# Fitting a minibinder to a bacterial glutaredoxin

This site on a bacterial glutaredoxin poses a mixed chemical problem. Greasy methionines and valines lie beside charged side chains and polar loops, so a binder has to cover nonpolar surface without stranding polar groups away from water.

The target sequence: MTVKVYSTKTCPWCVKVKEYLDSLHVAFDEVDVSADREAAMELVKKTKQMGVPVTQIEDRFIVGYDPGSLETCLREAGLL

The starting minibinder, 92 residues long: SPRMQVRILLKEMMELIEKLSPSNRRKMKKLFEKMIRKYEKNGGEMSEKILDDFMDDIFSHGNFKLSEKDKELMLAILEREEKILKIVKANQ

All structures and binding effects here are computed, and none has been measured in the laboratory. Each variant is made from the current lead, the best binder so far, and compared with it.

## 1. What does E81L do in helix 4?

Predicted binding is reduced. Binder E81 packs against target R37 and forms a salt bridge with it, whereas leucine finds no steady partner. Binder E82 also loses contact with target M41. The missing charge pair is the likely cost.

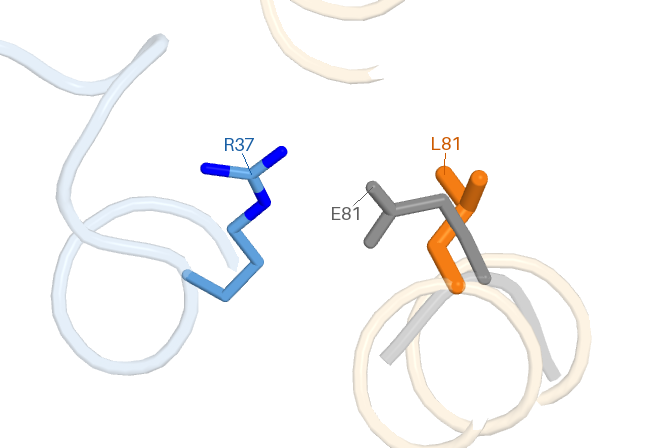
E81L beside target R37, with the old side chain gray, the new one orange and target residues blue. These views use one predicted model apiece and draw its polar contacts as dashes; the discussion ignores those that don't recur across predictions.

## 2. How do D56S and L66Y fare together?

The modelled interface deteriorates. In helix 3, binder D56 hydrogen-bonds to target T8 and T10, while serine only rests against target S34. At loop position 66, tyrosine trades a backbone hydrogen bond with target K48 for bonds to the backbone of M50 and G51. Losing the threonine bonds may outweigh these gains, though the two effects cannot be separated.

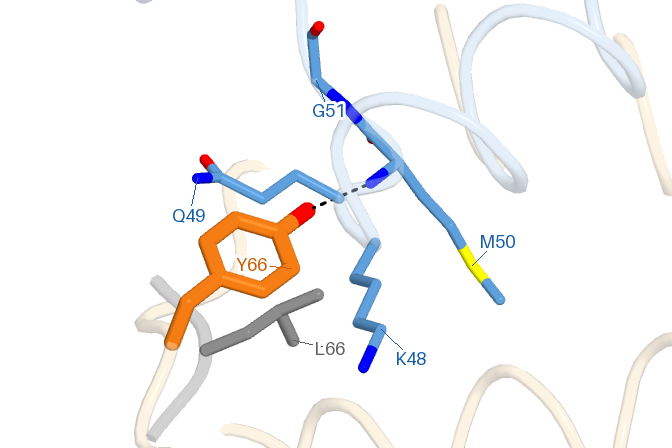
L66Y near target K48, Q49, M50 and G51, with the old binder laid onto the new pose.

## 3. What happens with D56Y and E81R?

Predicted binding is sharply reduced. No reliable pose emerges, so the explanation must rest on the old contacts. A bulky ring replaces the aspartate bonded to target T8 and T10, and a positive charge replaces the glutamate paired with target R37. Crowding and repulsion are both plausible.

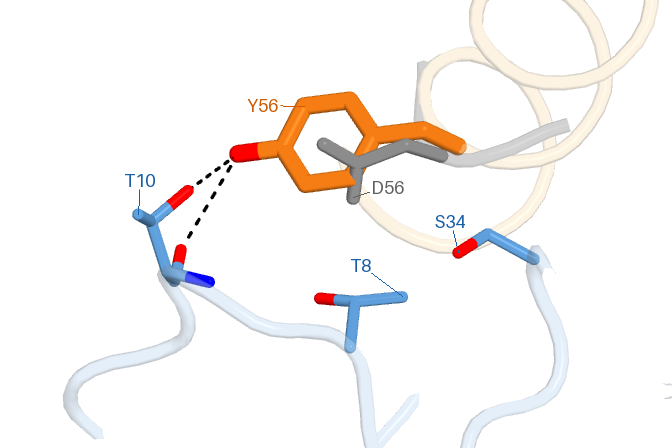
D56Y with target T8, T10 and S34.

## 4. What follows from D52Q and E81Y?

The pair is predicted to be strongly deleterious. Both original acids form salt bridges with target R37. Glutamine only grazes target K9, S34 and A35, and tyrosine bonds to the S34 backbone. Binder E82 picks up a bridge to the arginine, apparently too little to replace those lost.

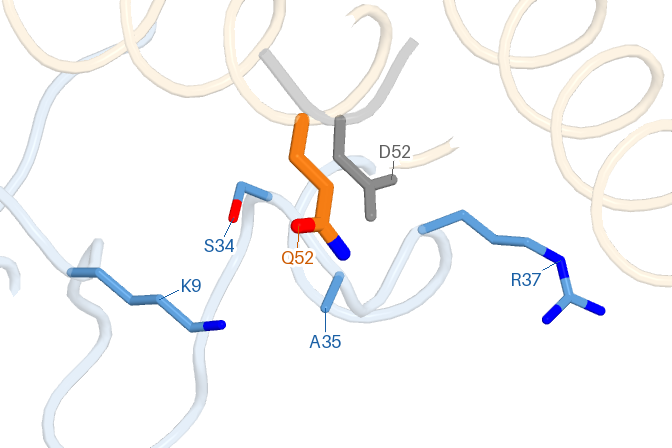
D52Q among target K9, S34, A35 and R37.

## 5. How does the interface respond to F59E and L75M?

It deteriorates in the model. Binder F59, in helix 3, occupies a hydrophobic pocket formed by target V33, A40, L43, V44 and M50. Glutamate adds a hydrogen bond to the target G51 backbone but loses A40, L43 and V44. Methionine at binder position 75 keeps leucine's partners, so suspicion falls on the charge placed at a greasy site.

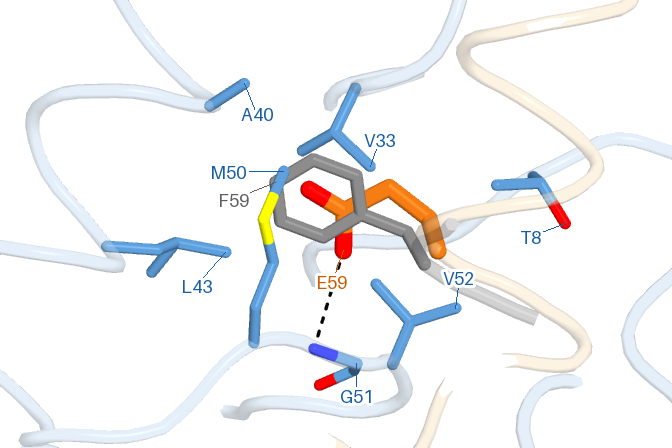
F59E with target V33, A40, L43, M50, G51 and V52.

## 6. What does D52N do on its own?

Predicted binding is improved, and this variant becomes the current lead. The salt bridge from this helix 3 position to target R37 becomes a hydrogen bond. Asparagine keeps aspartate's length and still reaches the arginine, but the contacts do not explain why the neutral form is preferred.

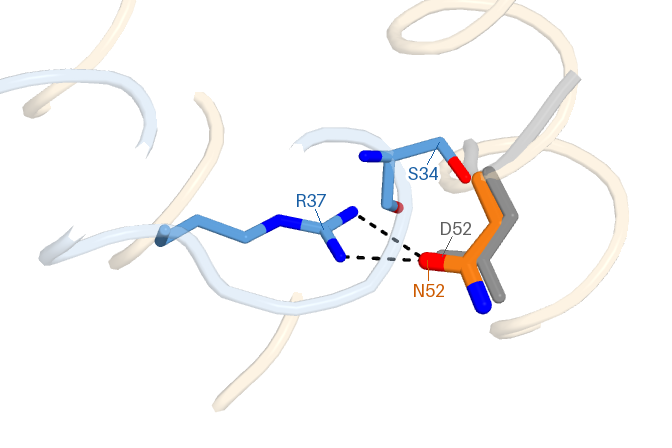
D52N beside target S34 and R37.

## 7. How does L78F affect helix 4?

The substitution is predicted to be deleterious. Leucine lies against target M41 and M50, and phenylalanine reaches V44 as well. Despite some new contacts elsewhere, binder F59 loses that same valine and binder E82 loses target M41. The larger ring may compete with existing packing.

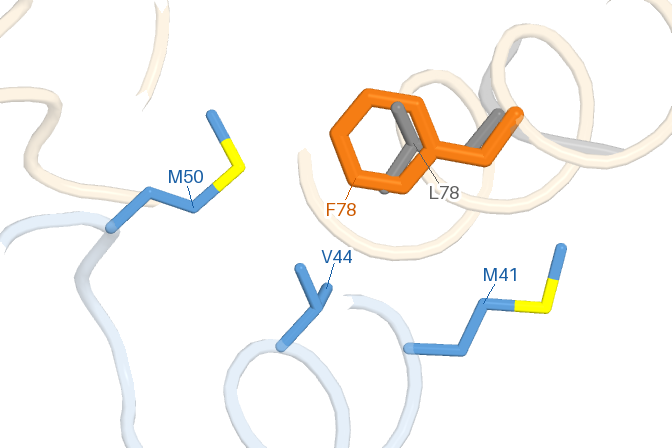
L78F with target M41, V44 and M50.

## 8. What comes of E81D and E82K?

The modelled interface improves, and both substitutions join the current lead. The shorter acid at binder position 81 retains the salt bridge to target R37. Lysine keeps its predecessor's packing against target R37 and M41 and adds a salt bridge to E38. That charge match is an appealing explanation, although neither substitution is tested alone.

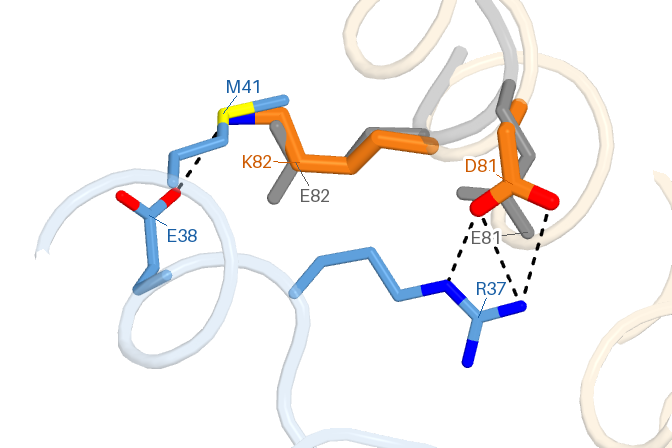
E81D and E82K near target R37, E38 and M41.

## 9. What do K71L and L85D change?

Predicted binding is improved, so both are carried forward. Binder K71 holds a positive charge close to target K48, while leucine packs against that lysine without repulsion. Farther along helix 4, aspartate preserves contact with target R37 and adds a salt bridge. Either electrostatic change, or both, could account for the gain.

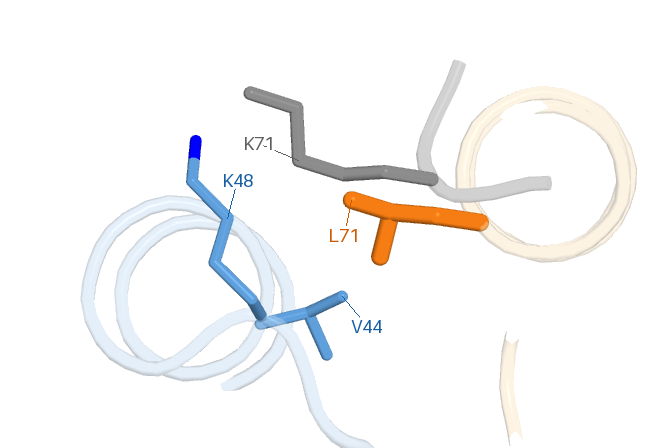
K71L beside target V44 and K48.

## 10. What is the effect of L71A?

The modelled interface deteriorates. Alanine gives up the packing against target K48 and only brushes V44, while binder D56 loses some contact with target T8 and T10. Since alanine is also uncharged, leucine's size appears to contribute something beyond removing repulsion.

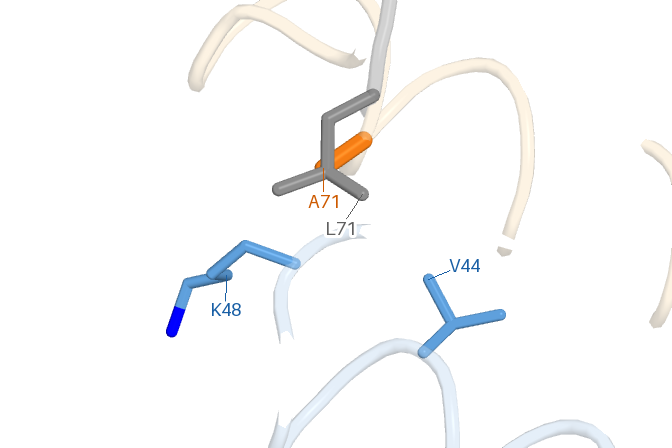
L71A with target V44 and K48.

## 11. Where do D56L and F59H take the design?

Predicted binding is reduced. Leucine touches target T8, but its side chain cannot reproduce aspartate's hydrogen bonds to T8 and T10. Histidine, smaller and more polar than phenylalanine, keeps target V33 and M50 but loses A40, L43, V44 and V52. Each substitution seems mismatched to its surroundings.

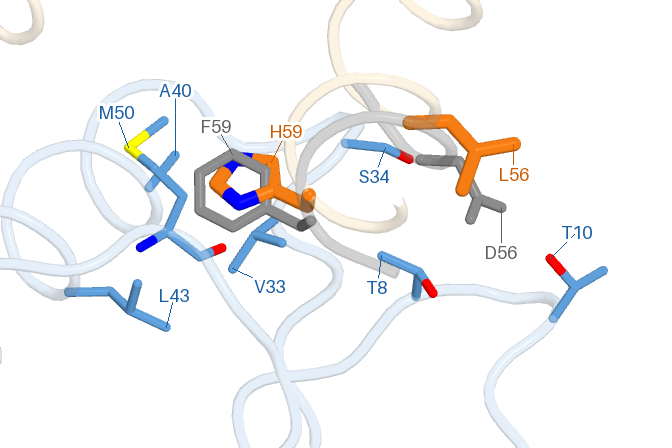
D56L and F59H among target T8, T10, V33, A40, L43 and M50.

## 12. How does L51D play out in helix 3?

Predicted binding is essentially unchanged, and the current lead keeps leucine. Aspartate turns a glancing contact with target R37 into a salt bridge. That arginine already engages binder N52, D81 and D85, so another partner may have little to add.

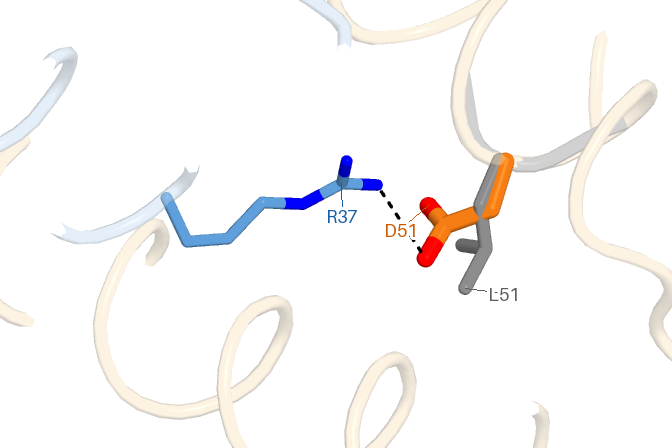
L51D beside target R37.

## 13. What results from L78Y and D85E?

The modelled interface deteriorates markedly. Glutamate preserves both the packing and the salt bridge with target R37, whereas tyrosine keeps target M41 but loses M50. A bulky, hydroxyl-bearing ring is the likelier culprit, consistent with L78F, though the longer acid may share the blame.

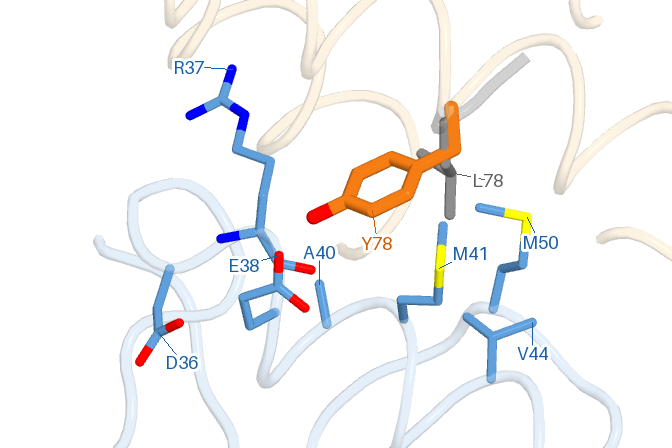
L78Y with target R37, A40, M41, V44 and M50.

## 14. How do N52Q and F59L compare with the current lead?

They are predicted to be strongly deleterious together. Glutamine moves to target A35 and abandons asparagine's hydrogen bond to R37, and binder D85 loses its salt bridge too. Leucine retains the backbone bond to target V52, but of the pocket residues it packs against only V33. Both the polar network and the hydrophobic anchor appear to suffer.

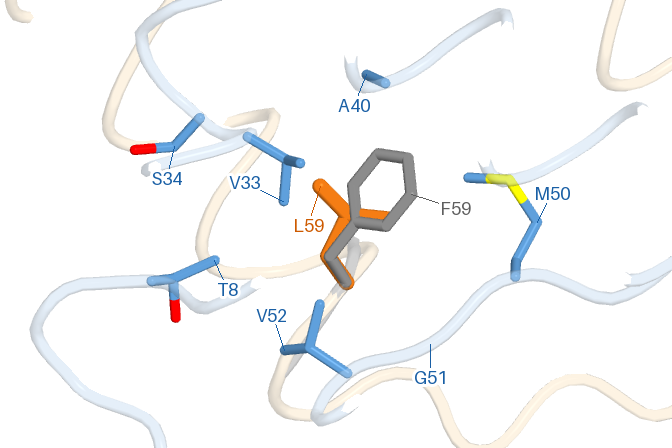
F59L with target T8, V33, A40, M50 and V52.

## 15. What about M74F and D85W?

The combination is predicted to be neutral and is not kept. Phenylalanine contacts target M50, as methionine does. Tryptophan lies against target R37 without aspartate's salt bridge. That bridge may be dispensable, or aromatic packing at either position may compensate for it.

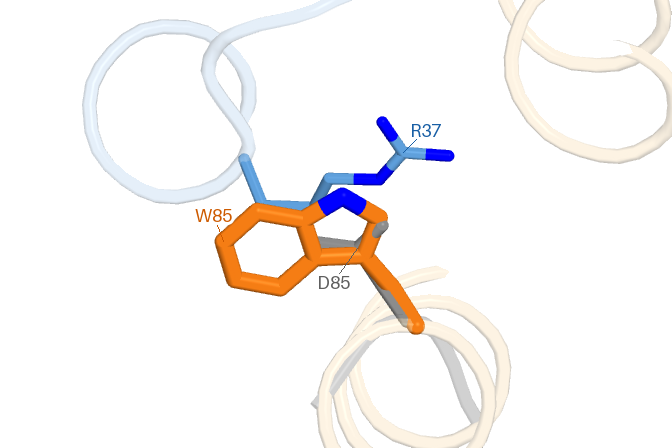
D85W beside target R37.

## 16. What happens with F59W and E79W?

Predicted binding is greatly reduced. Tryptophan at binder position 59 still touches the pocket but loses the backbone hydrogen bond to target V52, and binder N52, D56 and S60 each shed a contact. Position 79 touches target M41 before and after. The larger ring in the pocket may displace helix 3, though its effect is not isolated.

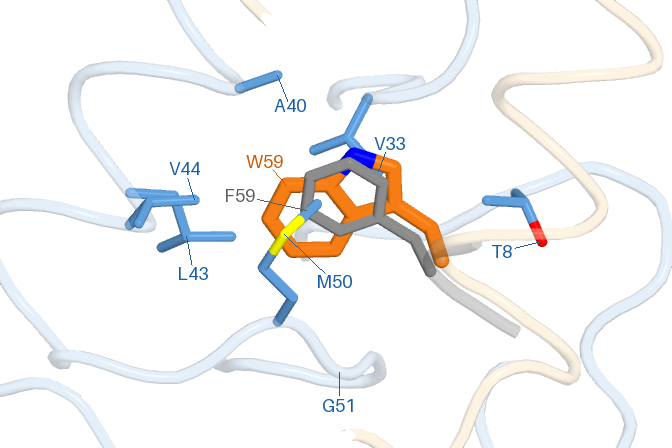
F59W among target V33, A40, L43, V44, M50 and G51.

## The resulting design

The best design is variant 9, which carries D52N, K71L, E81D, E82K and L85D. Its predicted binding is greatly improved over the start, and its interface is modelled with confidence.

Its sequence: SPRMQVRILLKEMMELIEKLSPSNRRKMKKLFEKMIRKYEKNGGEMSEKILNDFMDDIFSHGNFKLSEKDLELMLAILERDKKIDKIVKANQ

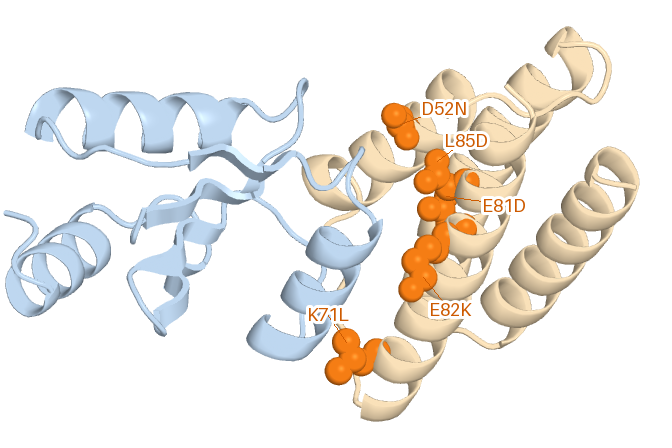
The final complex, with the target pale blue, the binder pale orange and side chains that differ from the start as orange spheres.

## What this target wants from a binder

The predictions favor a closely fitted hydrophobic center. Binder F59 fills the pocket and bonds through its backbone to target V52, while binder M74, L75 and L78 together cover target M41, V44 and M50. Leucine is the preferred residue among those tried at binder position 71, against target K48.

Around that center, they favor short polar side chains: binder D56 for target T8 and T10, and binder N52 and D81 for target R37. Binder K82 supplies a positive partner for target E38. Binder position 85 looks more tolerant, with aspartate and tryptophan appearing in comparable designs.

The models argue against aromatic rings at binder position 78 and against removing the acid at 81. Every variant that replaces D56 or F59, or puts glutamine at 52, also has reduced predicted binding, although each carries a second substitution. Matching size and polarity to the local surface appears to matter more than simply adding contacts.